Designing a nanobody against a plasmid stabilization system protein

The target, a plasmid stabilization system protein from Cyanophyceae: MAKNIVFTPEAEDDSDQGYFWYESKKIGLGREFLTAVDACLQRISRNPRIYQTIYKDYRRAVVRRFPYSILYEETTTEVIVYAVFNSRQDPDKWRDRLQ

The starting nanobody: QVQLQESGGGLVQAGGSLRLSCAASGHTGEPYTMGWFRQAPGKEREFVGAINWVLGTTSYADSVKDRFTISRDNAKNTVYLEMNNLKPEDTAVYYCAAAKGLLALYLTPESVKYWGQGTQVTVSS

Folding the sequences together gives this model.
């Protein structure tokens, strides 16, 4: 069974900001960005251990087509998303979210 | 400000169906994920399901999966909850919810920004 994906408030803001940024560059690009993030989340939901840990039990998934990564952790009942961040421009963002 | 108004609640026999509606009005230009919660007497408000604003992707609590369907009509700013094969344990006040987050699929009460007034659903045996 796929696990539920739960966002922290900061991770919700991350994905929303990414949507608006890409949409401001080209109409429809924000939707393409969210589609790519959602596809990544669905892979994580079906198999939370598919991506390597980067620190303790935290894992980093790579979003296809966009220079973004998802910082997450599997718990017994759910997957918690801590960040959706531009790994090219802000590669250390995930450290800020663990503190 | 966003106001949410539920309708469609009522009394139904076990095995029956109901369709709830949630009409959103006010300042709806911000992107919200819409969803449904329910609360039985003496219990905490629990997540039922959600639909994200941009992609239309739906999610459901395990207890209602395959029996409940969420859909939306963007032209009417309305979200629907179609409930099938209803059971007595589905008896509750059902609340429409709007939460910030374009991809949020599993909402918590703390993530909800706007609540509806609630509509009673009673399933008799």
């Amino acid at each position: 069974m796929a696990k539920n994906i739960v966002f922290t408030p900061e991770a919700e803001d991350d994905s929303d900001q990414g949507y608006f940024w890409y949409e401001s560059k080209k109409i429809g690009l924000g939707r393409e960005f969210l589609t790519a993030v959602d596809a990544c989340l669905q892979r994580i939901s079906r198999n939370p251990r598919i991506y390597q840990t980067i620190y303790k039990d935290y894992r980093r998934a790579v979003v296809r087509r966009f220079p973004y990564s998802i910082l997450y952790e599997e718990t017994t009942t759910e997957v918690i998303v801590y960040a959706v961040f531009n790994s090219r421009q802000d590669p250390d963002k995930w450290r800020d979210r663990l503190q | 400000q966003v106001q949410l108004q539920e309708s469609g609640g009522g009394l139904v026999q076990a095995g029956g169906s109901l369709r709830l509606s949630c009409a959103a009005s006010g300042h709806t230009g911000e992107p919200y994920t819409m969803g449904w919660f329910r609360q039985a007497p003496g219990k905490e408000r629990e997540f039922v399901g959600a639909i994200n604003w941009v992609l239309g992707t739906t999610s459901y609590a395990d207890s209602v999966k395959d029996r409940f369907t969420i859909s939306r009509d963007n032209a009417k700013n309305t979200v629907y909850l179609e409930m099938n094969n209803l059971k007595p344990e589905d008896t509750a006040v059902y609340y429409c919810a709007a939460a910030k987050g374009l991809l949020a699929l599993y909402l918590t009460p703390e993530s909800v920004k706007y609540w509806g007034q609630g509509t009673q659903v009673t399933v008799s045996s």

The site spans a target strand (Ile5 to Phe7) and helical surfaces bearing hydrophobic residues (Tyr19, Phe20, Leu34, Val37, Leu41) and acidic ones (Glu12, Asp16, Asp38). All three of the binder's CDR loops reach it. Numbering is sequential along each chain and follows no antibody scheme.

All structures and outcomes here are model predictions, and experiments might show otherwise. Each mutant is made from and compared with the best design so far, called the incumbent.

1. What does G101M do, given that Gly101 in CDR3 only grazes the target's Glu12 and Asp16? The mutant ranks worse than the starting design. It has no reliable modelled pose, so there are no new contacts to read. A long, nonpolar side chain may fit poorly beside these two acids, or the loop may miss glycine's flexibility.

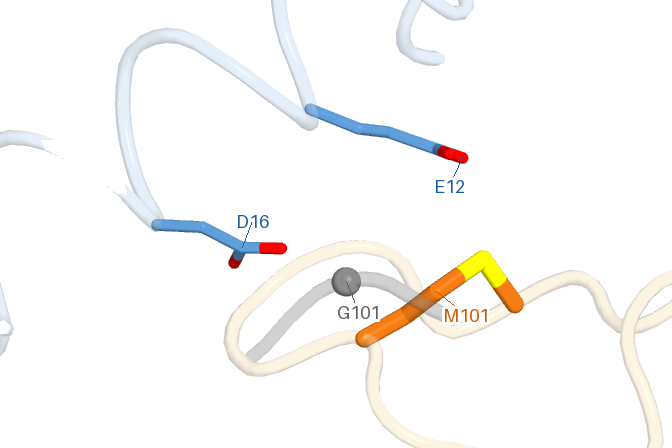
G101M beside the target's Glu12 and Asp16, with the old side chain in gray, the new one in orange and target residues in blue. Here and below, any dashes link polar atoms that lie close in one sampled model; some don't hold up in repeat predictions, and the text doesn't count them.

2. Leu55 in CDR2 rests against the target's Leu34, Thr35 and Asp38, so how does L55K fare? It is predicted to be neutral, and the incumbent stays. Lys55 trades that packing for a salt bridge with Asp38. The binder's Trp53 gains contact with target Arg31, while its Val54 leaves that residue and Tyr19. The gains and losses plausibly cancel.

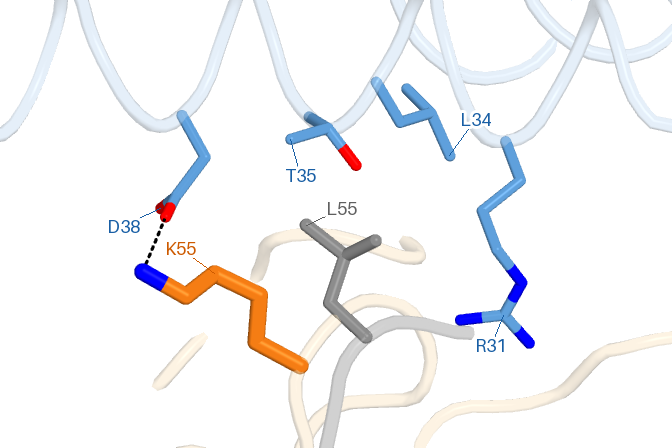
L55K with the target's Arg31, Leu34, Thr35 and Asp38.

3. Binder Pro31 touches target Phe20, Leu102 lies against Asp16, Tyr19 and Leu34 with a backbone hydrogen bond to Asp16, and Tyr106 packs against and hydrogen-bonds to Asn4. What follows from P31Y/L102D/Y106D? The mutant scores far below the incumbent, with no dependable pose. Asp102 would put a negative charge beside the target's Asp16, a likely liability, but the three replacements cannot be judged separately.

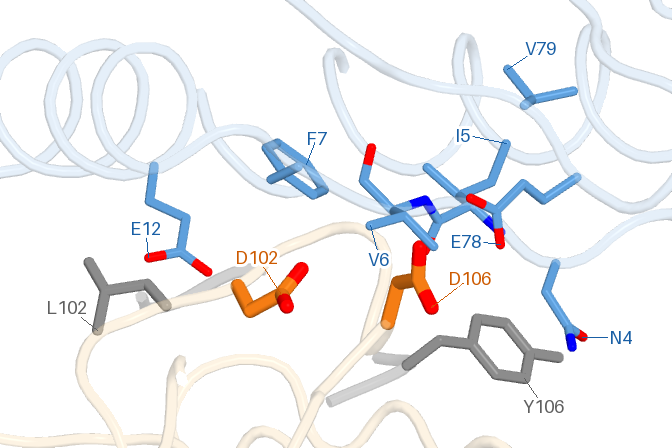
L102D and Y106D laid onto the incumbent's pose, with target residues including Asn4, Val6, Phe7 and Glu12.

4. How does L55F/G101L/S111L compare, when Leu55 meets the target's Leu34, Thr35 and Asp38, Gly101 skims Glu12 and Asp16, and Ser111 makes no lasting contact? It is predicted to impair binding severely, and its placement is uncertain. Added bulk at binder position 55 or 101 could be responsible, the latter echoing G101M.

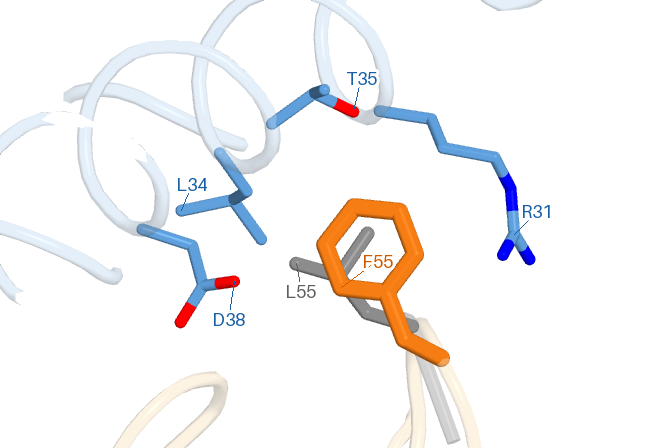
L55F with the target's Arg31, Leu34, Thr35 and Asp38.

5. Binder Thr57 brushes the target's Asp38 and Gln42, Leu102 covers Asp16, Tyr19 and Leu34, and Leu103 sits against Phe7, Leu34 and Val37. What does T57P/L102N/L103V change? The combination is predicted to be deleterious. Pro57 has no stable contact, Asn102 keeps only the backbone hydrogen bond to Asp16, and Val103 touches Phe7, Ser15 and Leu34 but misses Val37. Reduced hydrophobic packing is a reasonable explanation, though no single replacement is isolated.

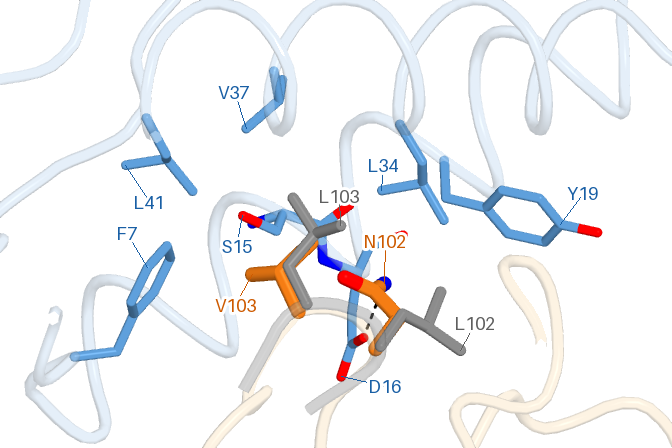
L103V and L102N with target residues including Phe7, Asp16, Tyr19, Leu34 and Val37.

6. In CDR3, Ala104 scarcely reaches the target's Phe7 and Glu12, and Ser111 has no steady partner. Where does A104Q/S111L rank? It ranks worse. Gln104 hydrogen-bonds to the backbone of Phe7 and packs against Phe7 and Glu12, while Leu111 still has no steady partner. These added contacts do not explain the decline, which could come from either replacement.

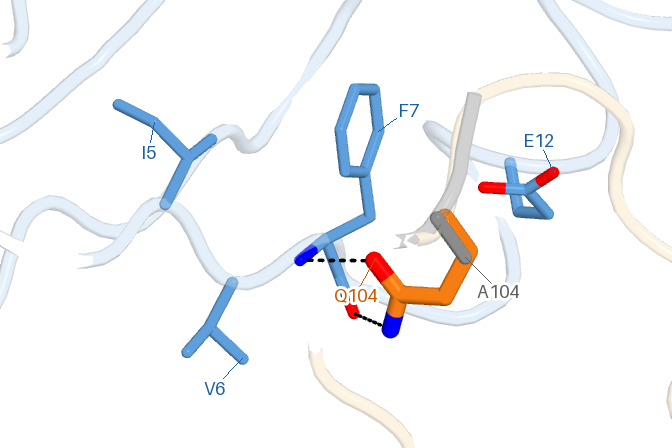
A104Q with the target's Ile5, Val6, Phe7 and Glu12.

7. What about N52L/G101S/A104Q, where Asn52 has no regular target contact, Gly101 grazes the target's Glu12 and Asp16, and Ala104 grazes Phe7 and Glu12? This mutant is predicted to improve binding and becomes the incumbent. Gln104 again bonds to the Phe7 backbone, now packing against Val6 and Phe7. Leu52 makes no steady contact, and Ser101 only brushes Glu12. The binder's Leu103 gains target Leu41, while Leu102 loses its hydrogen bond to Asp16. A closer fit to the target strand may help, but the credit belongs to the three replacements together.

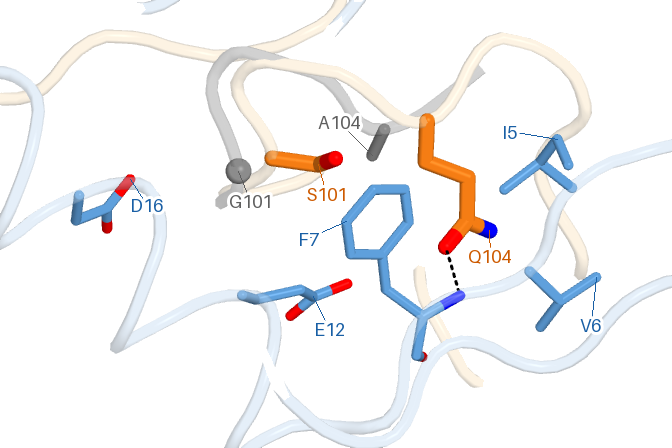
A104Q and G101S with the target's Ile5, Val6, Phe7, Glu12 and Asp16.

8. Leu102 lies against the target's Asp16, Tyr19 and Leu34. What is the effect of L102F? It is expected to reduce affinity. Phe102 keeps those partners, adds Phe20 and restores the backbone hydrogen bond to Asp16. Its neighbors shift, however: despite some new contacts, binder Pro31 loses Phe20, Val54 loses Tyr19 and Leu55 loses Leu34. The ring seems to make its gains at the expense of the other loops.

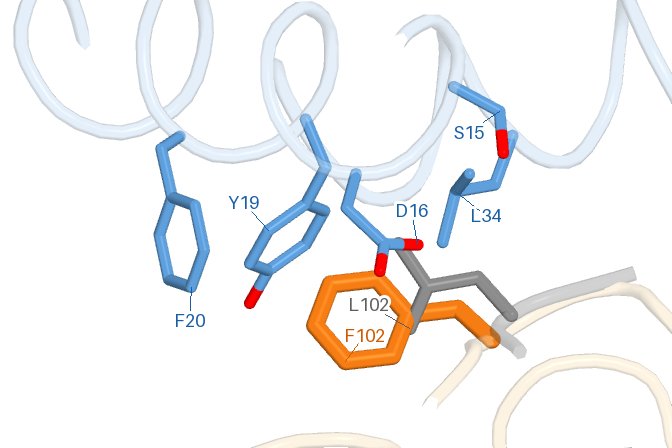
L102F with the target's Ser15, Asp16, Tyr19, Phe20 and Leu34.

9. What happens with Q104L, given that Gln104 packs against the target's Val6 and Phe7 and hydrogen-bonds to the Phe7 backbone? The mutant ranks far worse. Leu104 loses all of these contacts and only skims Glu12. Leucine has no polar group to offer an exposed strand backbone, which suggests that glutamine's amide helps seat the loop there.

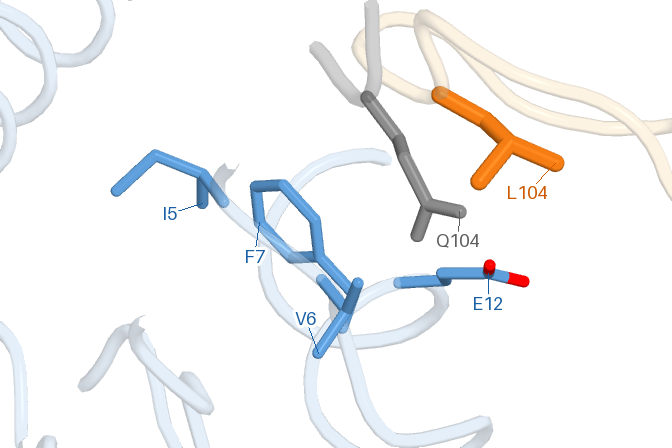
Q104L with the target's Ile5, Val6, Phe7 and Glu12.

10. Leu55 contacts the target's Leu34, Thr35 and Asp38, Ser101 grazes Glu12, and Leu103 contacts Phe7, Leu34, Val37 and Leu41. How does L55I/S101G/L103I score? It scores level with the incumbent, which is retained. Ile55 loses Thr35, Ile103 exchanges Leu34 for Asp38, and Gly101 brushes Glu12 and Asp16. Binder Thr57 gains a hydrogen bond to Asp38, and Leu102 regains its backbone bond to Asp16. Keeping similar size and character at each position apparently preserves the fit.

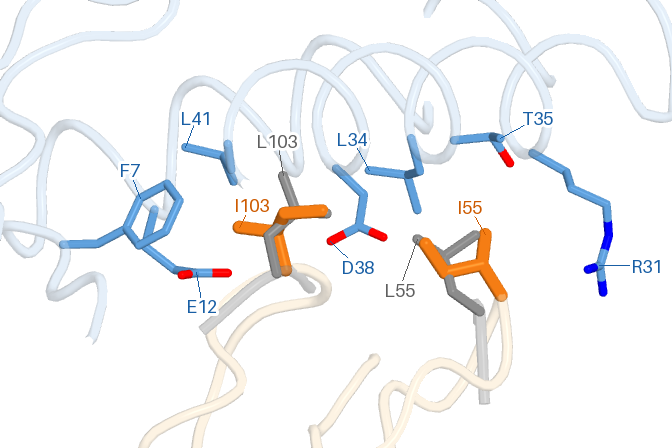
L103I and L55I with target residues including Phe7, Leu34, Thr35, Asp38 and Leu41.

11. Ser101 makes only glancing contact with the target's Glu12, so what does S101N bring? It is predicted to impair binding. Asn101 hydrogen-bonds to Glu12 and packs against it and Phe7, so the contacts alone do not account for the result. Taken with G101M, it suggests that this position prefers a very small residue.

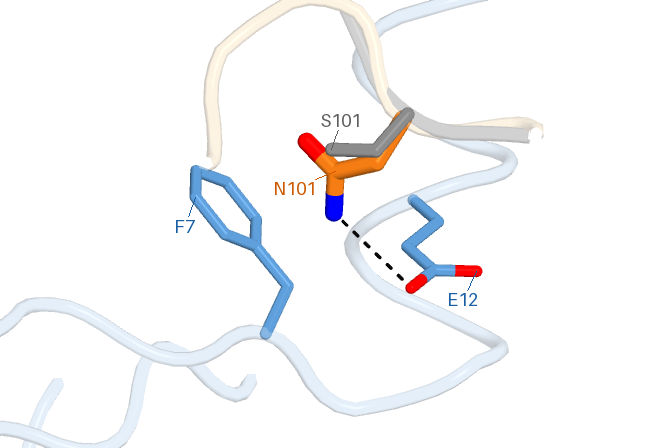
S101N with the target's Phe7 and Glu12.

12. How does L55Y fare in place of the leucine lying against the target's Leu34, Thr35 and Asp38? It scores far below the incumbent, and no trustworthy pose emerges. Since lysine and isoleucine are tolerated here and the mutant containing phenylalanine also fares badly, a rigid ring is probably too bulky against this helix.

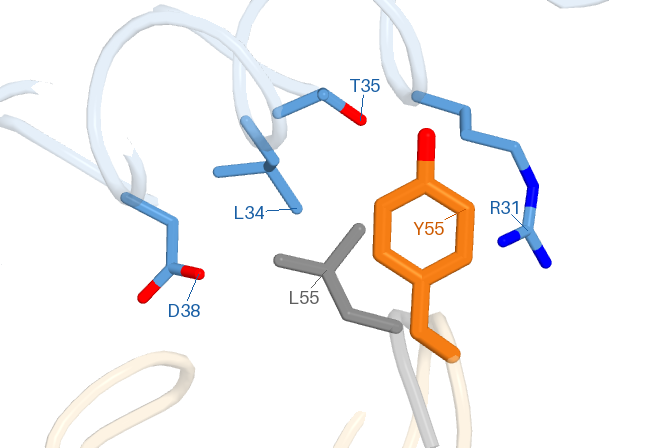
L55Y laid onto the incumbent's pose, with the target's Arg31, Leu34, Thr35 and Asp38.

13. Leu55 packs along the target's Leu34, Thr35 and Asp38, and Leu103 among Phe7, Leu34, Val37 and Leu41. What comes of L55S/L103Y? The pair is predicted to be strongly deleterious, leaving the pose unresolved. Serine may be too short to replace the packing at 55, and tyrosine too large for the hydrophobic patch at 103. Either or both could be the cause.

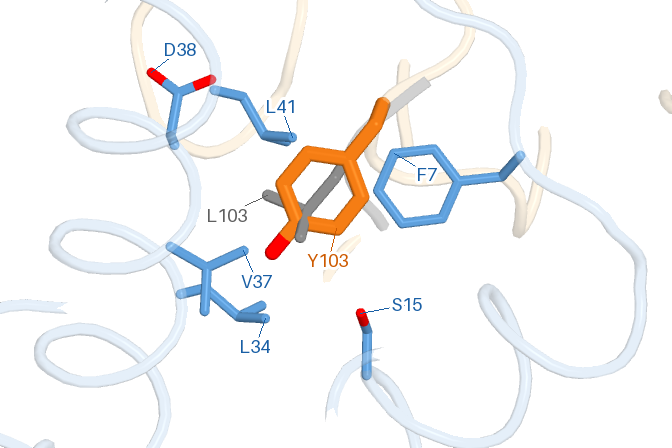
L103Y with the target's Phe7, Ser15, Leu34, Val37, Asp38 and Leu41.

14. Pro31 in CDR1 touches the target's Phe20, and Ala99 in CDR3 has no consistent contact. What does P31R/A99K do? It is expected to enhance affinity greatly, and both replacements pass into the new incumbent. Binder Arg31 keeps the Phe20 contact, and Lys99 forms a salt bridge with Glu12. Binder Ser101 and Thr57 gain hydrogen bonds to Glu12 and Asp38, respectively. Target Arg31 loses its packing with Val54 and now lies near the binder's like-charged Arg72. Positive charge facing an acidic helix likely outweighs these costs, though neither replacement is tested alone.

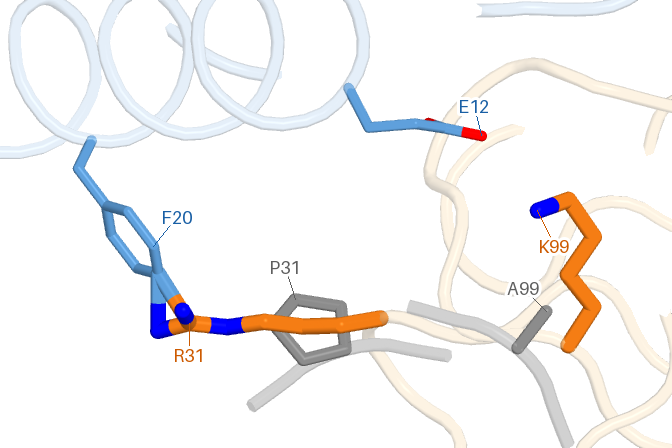
P31R and A99K with the target's Glu12 and Phe20.

15. Binder Arg31 rests on target Phe20, Leu52 brushes Asp38, and Ser101 hydrogen-bonds to Glu12. Where does R31S/L52P/S101R land? It ranks far worse. Arg101 forms salt bridges with Glu12, Asp13 and Asp16, but Ser31 and Pro52 have no steady contact, binder Leu55 loses Leu34, and Gln104 loses Val6. The salt bridges apparently cannot make up for lost packing, a large residue at 101 or a possible proline distortion of CDR2.

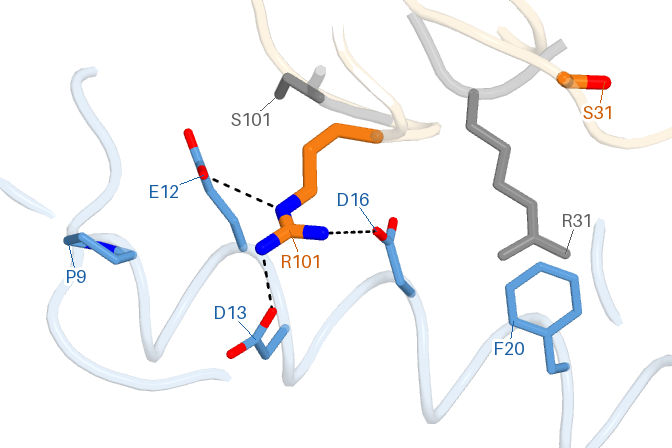
S101R and R31S with the target's Pro9, Glu12, Asp13, Asp16 and Phe20.

16. Lys100, which forms a salt bridge with target Asp13 in the starting design, now only grazes Glu12 and Asp16. What does K100I change? The replacement is predicted to be neutral and is not kept. Ile100 just brushes Glu12. With the lysine already largely disengaged, its charge seems to matter little.

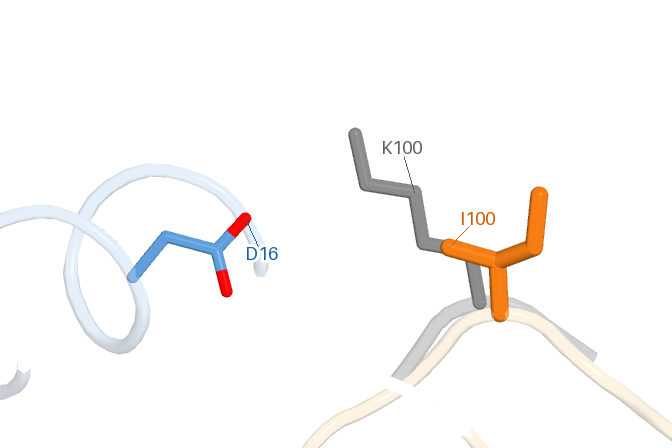
K100I with the target's Asp16.

17. What is the effect of L102N on its own, with Leu102 now against the target's Ser15, Asp16, Tyr19 and Leu34? It scores below the incumbent. Asn102 hydrogen-bonds to Ser15 and Asp16 and still touches Leu34, but both it and binder Val54 lose Tyr19. The polar bonds are probably a poor exchange for covering that aromatic ring.

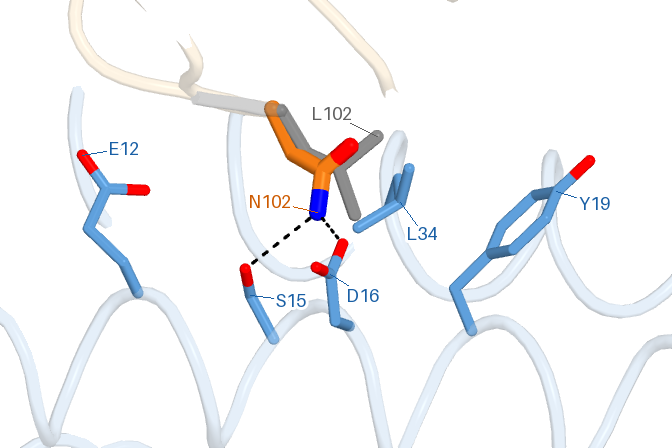
L102N with the target's Glu12, Ser15, Asp16, Tyr19 and Leu34.

18. Val54 packs against the target's Tyr19 and Leu34, with a backbone hydrogen bond to target Arg31, while Gln104 holds Val6 and Phe7. How does V54L/Q104R compare? It is predicted to impair binding. Leu54 keeps Tyr19 and the hydrogen bond, and packs against target Arg31 instead of Leu34. Arg104 still bonds to the Phe7 backbone and adds a salt bridge with Glu12, but loses the strand packing. Binder Lys99 loses its own bridge to Glu12, and Leu103 loses Leu41. The arginine may simply be displacing the lysine.

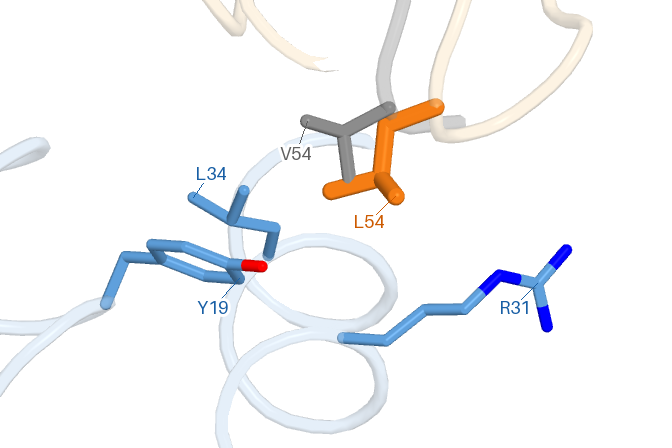
V54L with the target's Tyr19, Arg31 and Leu34.

19. What does V54L do alone, replacing the valine that touches the target's Tyr19 and Leu34 and bonds through its backbone to target Arg31? It ranks better and becomes the incumbent. Leu54 retains only the Tyr19 contact, while binder Thr57 gains packing against Asp38. The contacts do not clearly explain the gain, although the longer side chain may cover the ring better. The result points to Q104R as the liability in the preceding mutant.

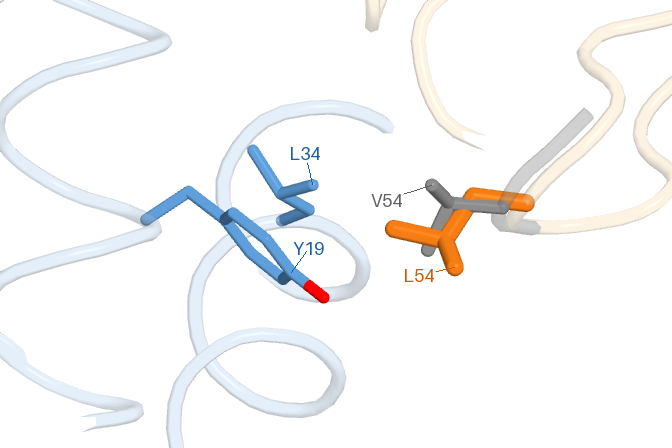
V54L with the target's Tyr19 and Leu34.

The best design overall carries P31R/N52L/V54L/A99K/G101S/A104Q and ranks far better than the start, with a confidently predicted interface: QVQLQESGGGLVQAGGSLRLSCAASGHTGERYTMGWFRQAPGKEREFVGAILWLLGTTSYADSVKDRFTISRDNAKNTVYLEMNNLKPEDTAVYYCAAKKSLLQLYLTPESVKYWGQGTQVTVSS

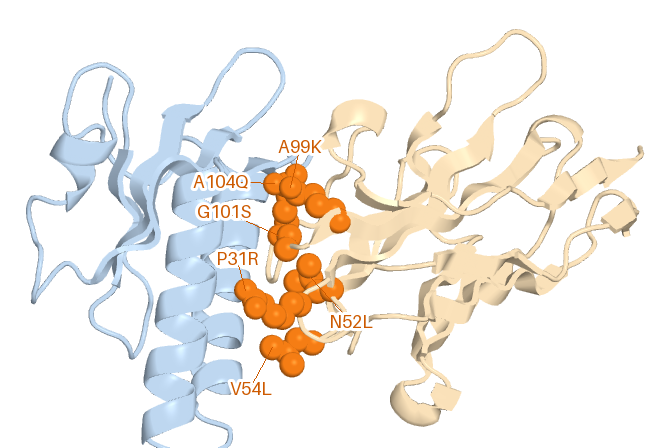
The whole final complex, with the target in pale blue, the binder in pale orange and side chains that differ from the start as orange spheres.

For this target, the predictions favor a core of medium-sized aliphatic side chains. Binder Leu102 covers the target's Asp16, Tyr19 and Leu34, and Leu103 sits among Phe7, Leu34, Val37, Asp38 and Leu41. From CDR2, Leu54 meets Tyr19, and Leu55 lies along Leu34, Thr35 and Asp38. Isoleucine at 55 and 103 appears tolerable in combination, as does lysine alone at 55.

Around this core, they favor well-placed polar and positive groups. Binder Gln104 packs against the target strand and bonds to the Phe7 backbone. Lys99 pairs with target Glu12, and binder Arg31 rests on Phe20 and, in the final model, pairs with Asp16. Ser101 and Thr57 hydrogen-bond to the target's Glu12 and Asp38, respectively, while Tyr106 touches Asn4.

The predictions argue against aromatic rings at binder positions 55 and 102, asparagine at 102, anything larger than serine at 101, and leucine or arginine at 104. Aspartate at 102 and tyrosine at 103 are also suspect, though seen only alongside other replacements. An extra hydrogen bond or salt bridge is generally not favored when it comes at the cost of hydrophobic packing.